Target, a response regulator receiver domain-containing protein from Petrotogaceae: MNNKSIFVIEDYDIDYEIIKKEMEENGIINEIKRFKNAEDAIKELEKKEKPSIILLDIMLPEMNGIDFLKAVKKEKLLEGIKVIVLTKKEEDKNRIDSFNLGAVGYMNKPFDINDFINIVRSNGE

Starting nanobody: EVQLVESGGGLVQTGGSLRLSCTASGSLSDFYVMGWYRQVPGTQYELVAGIVDSGKTVYEDSVKGRFTISRDNAKNTLYLQMNSLKPEDTGMYYCAGATWTEPRESWGQGTQVTVSS

Predicted structure:
């Protein structure tokens, strides 16, 4: 993990707090920025300050995570950023669409820090 | 649609204890995450404590060390043990949870906790 921030796009407080706790207890010192919706995360990405990682829940209100991936791919906002999807068990289509839209990992809830670390390491960390 | 029902609220003096219970119309094992929220009228809902199916827990800072969330799938019940209660803990307490398959969180109707000085 480098010095850059980690974006966590997650509407459920309990899921977010577990993610935060697990990252901190396992030595992840990166700044964690939480977004409760996709629209606010896109605004932050447009400021050109890049996180190294986006942890993305597909099941978001209004603009869902697939729509987020489509929007950020269209605007080329993901260069240098690893997107890892974390969501409840879902249909194979969402998994396939996520990878076609540039995700490098796909995880089922609940958050597992070891799976997260393994995905990050497998993708050049 | 799974229904959640809270019980165990009431009036208690500062320093006292209460144990809240939450039962589900279905199986609690269907929930990958459950928790307790509270609200004082005119404020936003506040997460008090959460638990995931692995047994990992989180607590709001102001209740840490005083409140304990626990889950007993055999009794189909989620608990919140509240010790060393303060007037600031007064509010309506809601049980909530998300299942593996449903997109939205289920919420109970709430149980009132009132802590008198």
């Amino acid at each position: 993990m480098n010095n850059k921030s980690i974006f966590v796009i997650e509407d459920y407080d309990i899921d977010y707090e577990i993610i935060k706790k697990e990252m901190e207890e396992n030595g992840i010192i990166n700044e964690i920025k939480r977004f409760k919706n996709a629209e606010d995360a896109i605004k932050e990405l447009e400021k050109k300050e890049k996180p190294s990682i986006i942890l993305l829940d597909i099941m978001l209100p209004e603009m869902n995570g697939i729509d987020f991936l489509k929007a950020v791919k269209k605007e080329k906002l993901l260069e240098g950023i690893k997107v890892i999807v974390l969501t409840k068990k879902e249909e194979d289509k969402n998994r396939i669409d996520s990878f076609n839209l540039g995700a490098v990992g796909y995880m089922n809830k609940p958050f597992d820090i070891n799976d997260f670390i393994n995905i990050v390491r497998s993708n050049g960390e | 649609e799974v229904q959640l029902v809270e019980s165990g609220g009431g009036l208690v003096q500062t320093g006292g204890s209460l144990r809240l219970s939450c039962t589900a119309s279905g199986s609690l094992s269907d929930f990958y995450v459950m928790g307790w929220y509270r609200q004082v009228p005119g404020t936003q809902y506040e997460l008090v404590a959460g638990i995931v199916d692995s047994g990992k827990t989180v607590y709001e800072d102001s209740v840490k060390g005083r409140f304990t969330i626990s889950r007993d799938n055999a009794k189909n019940t989620l608990y919140l043990q509240m010790n060393s209660l303060k007037p600031e803990d007064t509010g309506m307490y809601y049980c909530a949870g998300a299942t593996w398959t449903e997109p939205r969180e289920s919420w109970g109707q709430g149980t009132q906790v009132t802590v008198s000085s």

The site centred on a target helix carrying hydrophobic I14 and I18 among acidic D13, D15, E17, E22 and E25 and basic K21. Nearby target loops added D11, Y12, M59, K88 and the stretch from K109 to D112. The starting nanobody met the helix with CDR1, CDR2 and framework residues Y37 and L47, while its CDR3 reached the loops.

All structures and binding outcomes here came from computation, not measurement. Residues are numbered sequentially along each chain, not by an antibody scheme.

## Mutant 1: T99→N

T99→N, in CDR3, left predicted affinity about the same. Both residues hydrogen bonded to target K88 through their backbone, which probably made the side chain secondary. Binder W100 lost its contact with target P110 at no evident cost, and the starting design was retained.

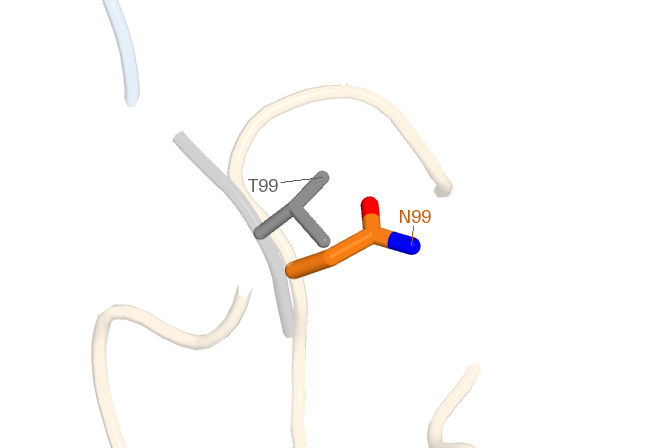
T99→N, with the old side chain gray and the new one orange; target residues, blue in close-ups, are too distant to appear here. In every panel, a dashed line is a polar contact in that particular model; a bond that most other predictions lack is treated as absent in the text.

## Mutant 2: T99→P

With T99→P, predicted affinity held steady. The backbone bond to target K88 survived, but other contacts rearranged. Binder Y37 gained a hydrogen bond to the target I14 backbone, and binder D61 and K64 formed salt bridges with target K21 and E25. Meanwhile, binder L47, T57 and V58 lost contacts with target D13, K21 and E17, respectively. Gains and losses may have cancelled.

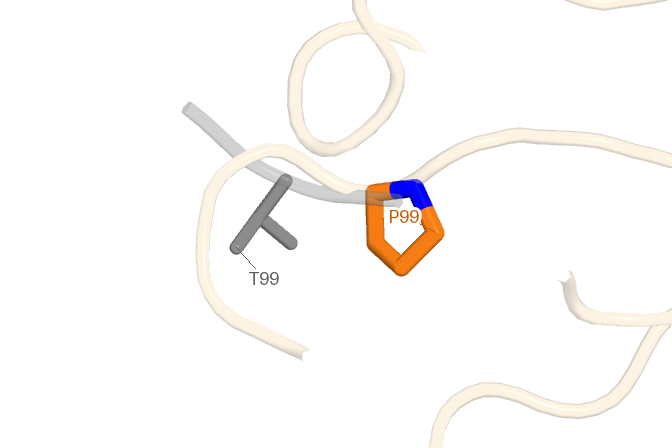
T99→P, with no target residue near enough to be drawn.

## Mutant 3: T57→S

The CDR2 substitution T57→S made little difference to predicted affinity. Serine preserved the backbone hydrogen bond to target K21, suggesting that threonine's extra methyl group contributed little.

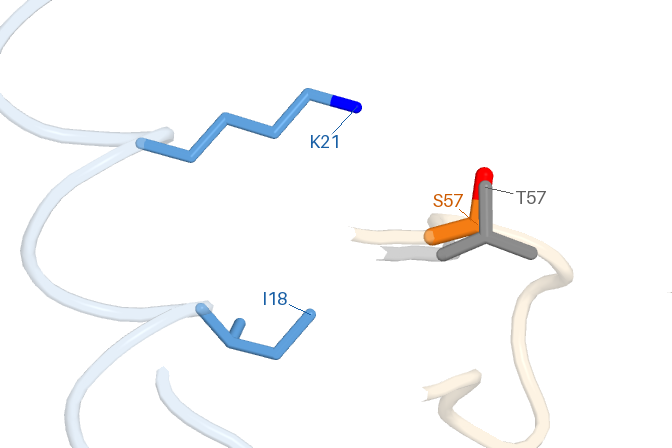
T57→S beside target I18 and K21.

## Mutant 4: Y32→R

Y32→R, in CDR1, was expected to leave affinity roughly unchanged. Tyrosine had hydrogen bonded to target D15 and rested against D15, K88 and K109. Arginine formed a salt bridge with D15 and still touched K88, but placed a positive charge near both target lysines, so repulsion may have offset attraction. Binder E105 also gained a hydrogen bond to target Y12, while binder W100 left target P110.

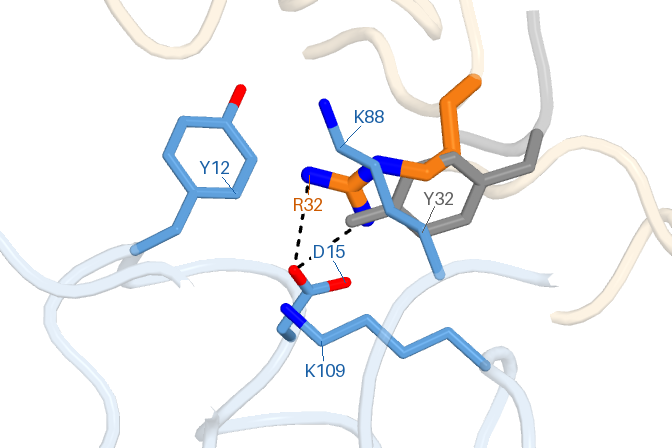
Y32→R among target Y12, D15, K88 and K109.

## Mutant 5: G35→Y

Predicted affinity fell sharply with G35→Y in CDR1. Glycine had only grazed target I14, and the mutant could not be placed reliably on the target. A plausible reading is that an aromatic ring did not fit where there had been no side chain.

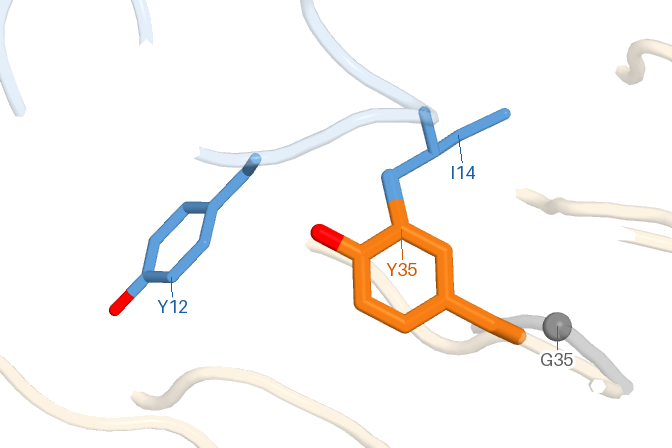
G35→Y near target Y12 and I14.

## Mutant 6: Y32→S

Y32→S had no appreciable effect on predicted affinity. Serine gave up the hydrogen bond to target D15 and only brushed target K88. Binder S54 picked up target P110, and binder W100 moved from P110 to target K88, while binder L47 and V52 lost target D13 and I18. The modelled interface could apparently adjust to losing the ring.

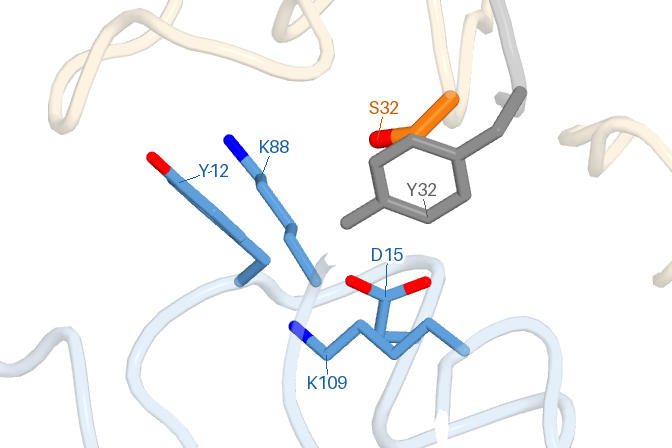
Y32→S with target Y12, D15, K88 and K109.

## Mutant 7: W100→P

After W100→P in CDR3, predicted affinity stayed about level. Tryptophan had leaned on target P110, whereas proline made only glancing contact with target K88 and K89. Despite its size, the indole ring seemed to contribute little.

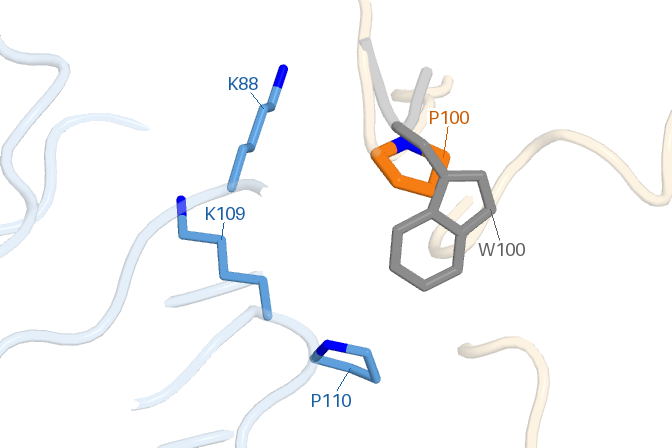
W100→P alongside target K88, K109 and P110.

## Mutant 8: Y32→K

Y32→K was expected to reduce affinity greatly. No dependable binding arrangement emerged to replace tyrosine's contacts with target D15, K88 and K109. Repulsion from the target lysines is a tempting explanation, but arginine carried the same charge and was tolerated. The contacts did not explain the difference.

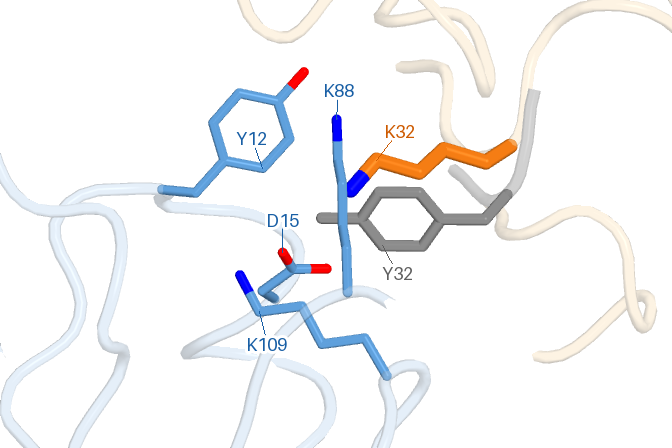
Y32→K shown with target Y12, D15, K88 and K109.

## Mutant 9: E102→Y

Predicted affinity fell with the CDR3 substitution E102→Y. Glutamate had made a backbone hydrogen bond to target K88, and the mutant's placement was uncertain. Tyrosine could in principle make the same bond, so the cost may have come from altered loop shape or the loss of negative charge near that lysine.

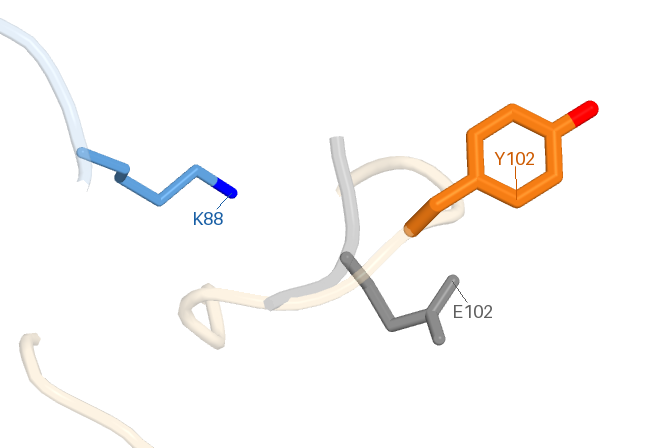
E102→Y, overlaid on the earlier design's pose, near target K88.

## Mutant 10: V33→Y

V33→Y, in CDR1, brought a steep fall in predicted affinity. Valine had made a compact hydrophobic contact with target I14, while the mutant had no trustworthy bound model. As at binder position 35, tyrosine was probably too bulky for the space around I14.

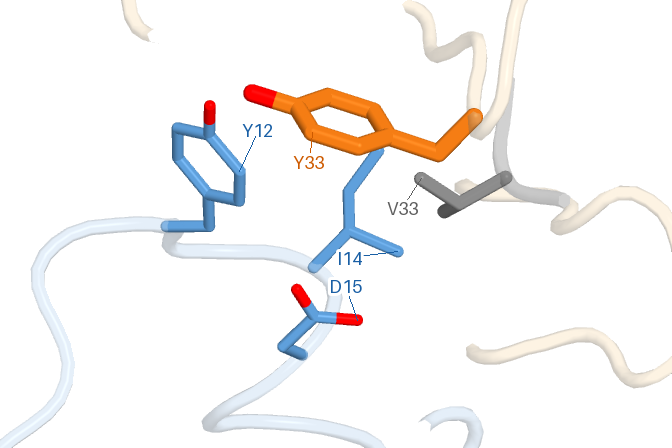
V33→Y next to target Y12, I14 and D15.

## Mutant 11: D53→R

Reversing a CDR2 charge with D53→R scarcely moved predicted affinity. Aspartate had just reached target P110, and arginine found no lasting partner, which suggests that charge mattered little here. The starting nanobody was still the best design so far.

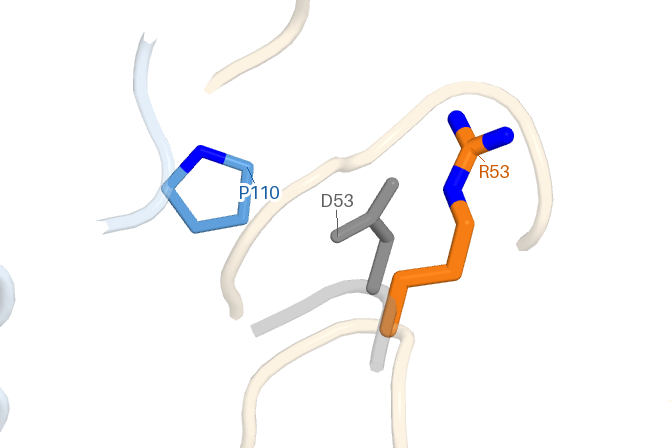
D53→R near target P110.

## Mutant 12: K56→R

Predicted affinity rose with K56→R in CDR2, making this the best design so far. Arginine kept lysine's packing and salt bridge with target E22 and added a hydrogen bond to the backbone of target F111. Its broad guanidinium group can donate hydrogen bonds in several directions, which probably let it engage helix and loop together.

The nanobody also shifted. Its Y32 reached target P110, its V33 met target I18, and its Y37 hydrogen bonded to the target I14 backbone. Binder L47, T57 and V58 lost contacts with target D13, K21 and E17. The gain may therefore have reflected the new seating as well as the new bond. R56 was carried forward.

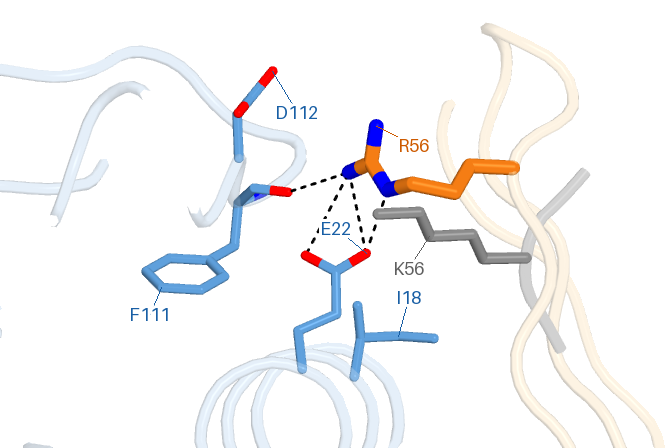
K56→R with target I18, E22, F111 and D112.

## Mutant 13: T99→D

Added to the R56 design, T99→D left predicted affinity essentially where it was and was not kept. The backbone bond to target K88 persisted, with no salt bridge from the new carboxylate. As with asparagine and proline, the main chain appeared to do the work.

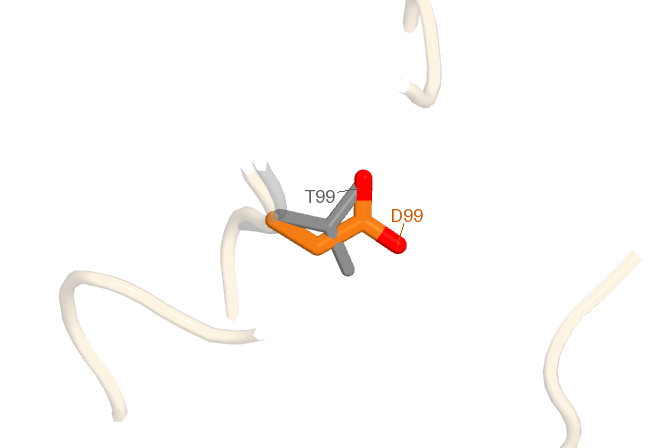
T99→D, with no target residue within drawing distance.

## Mutant 14: Y32→F

Y32→F was expected to reduce affinity severely relative to the R56 design. Phenylalanine kept the ring that had lain against target D15, K88, K109 and P110, but lacked the hydroxyl for bonding to D15, and no reliable complex was modelled. A purely nonpolar ring may suit these charged surroundings poorly. The lost bond alone is an incomplete explanation, since serine had managed without it, albeit in the starting design.

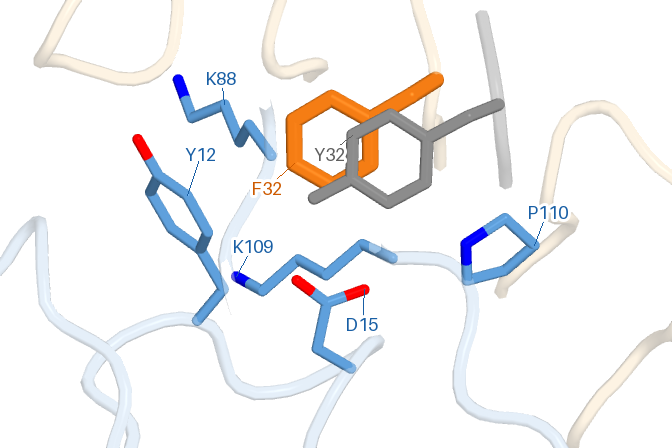
Y32→F among target Y12, D15, K88, K109 and P110.

## Mutant 15: Y32→D

With Y32→D, predicted affinity fell far below that of the best design so far. Tyrosine's ring and its hydrogen bond donor for target D15 were gone, and the binding mode was unresolved. Repulsion between the new carboxylate and D15 may have contributed, despite the nearby target lysines.

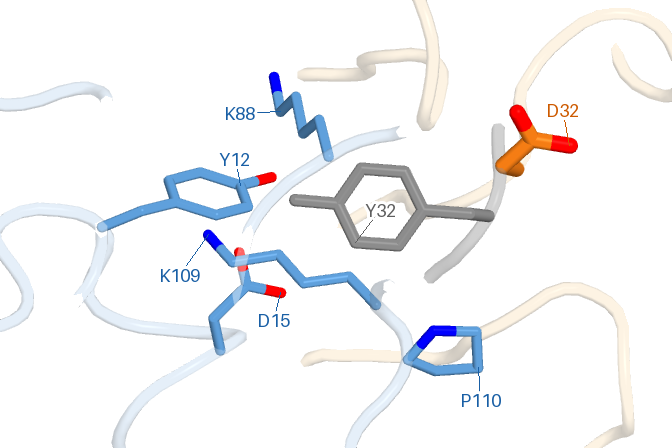
Y32→D beside target Y12, D15, K88, K109 and P110.

## Mutant 16: P103→N

The CDR3 substitution P103→N was expected to enhance affinity greatly, and it joined R56 in the best design so far. Proline had made a backbone hydrogen bond to target Y12, whereas asparagine only skimmed target Y12, M59 and K88. Those contacts did not explain the gain. Removing proline's constraint may have let the loop settle better, and in this design the neighbouring binder R104 made a backbone bond to Y12.

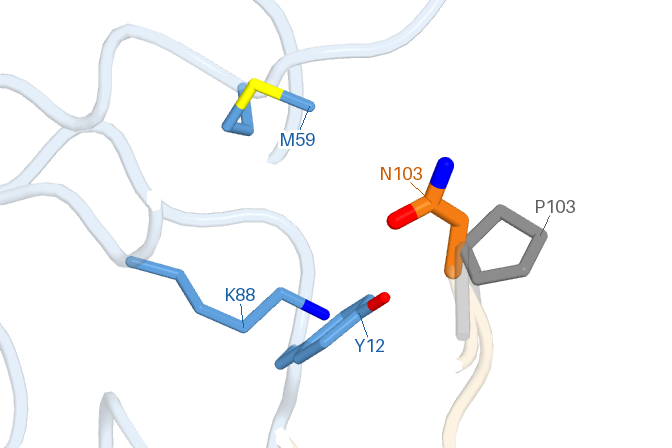
P103→N near target Y12, M59 and K88.

## Mutant 17: R104→F

R104→F, in CDR3, caused a large fall in predicted affinity and was dropped. Both residues made the backbone hydrogen bond to target Y12, so the contacts offered no explanation. Losing a positive charge near an acidic surface, or changing the loop's preferred shape, could have mattered.

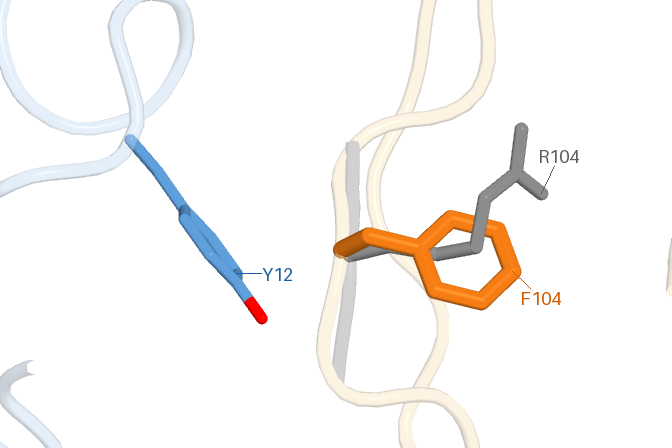
R104→F next to target Y12.

The best design overall combined K56→R and P103→N, with predicted affinity far above the start and a confidently modelled interface: EVQLVESGGGLVQTGGSLRLSCTASGSLSDFYVMGWYRQVPGTQYELVAGIVDSGRTVYEDSVKGRFTISRDNAKNTLYLQMNSLKPEDTGMYYCAGATWTENRESWGQGTQVTVSS

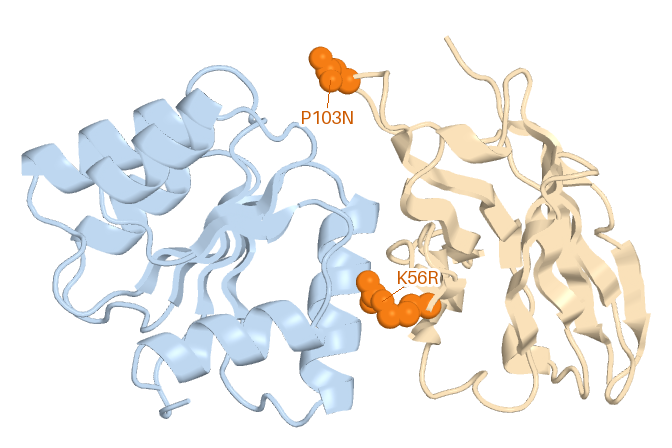
The final complex, with the target pale blue, the binder pale orange and the side chains that differ from the start as orange spheres.

For this target, the predictions favored a close hydrophobic fit around its I14 and I18, supplied by binder V33 and, at I14, Y37. Polar contacts surrounded that patch. Binder Y32 bonded to target D15, arginine at binder position 56 linked target E22 to the F111 backbone, and binder D61 and K64 paired with target K21 and E25, though those framework positions were never varied. CDR3 held target Y12 and K88 largely through backbone bonds, and did best with asparagine at 103 and with E102 and R104 retained. Binder positions 53, 57, 99 and 100 tolerated the substitutions tried.

The predictions argued against tyrosine at binder positions 33, 35 and 102, and against phenylalanine at 104. At binder position 32 they favored keeping tyrosine: arginine and serine were tolerated in the starting design, but lysine, phenylalanine and aspartate each came with a large loss of predicted affinity.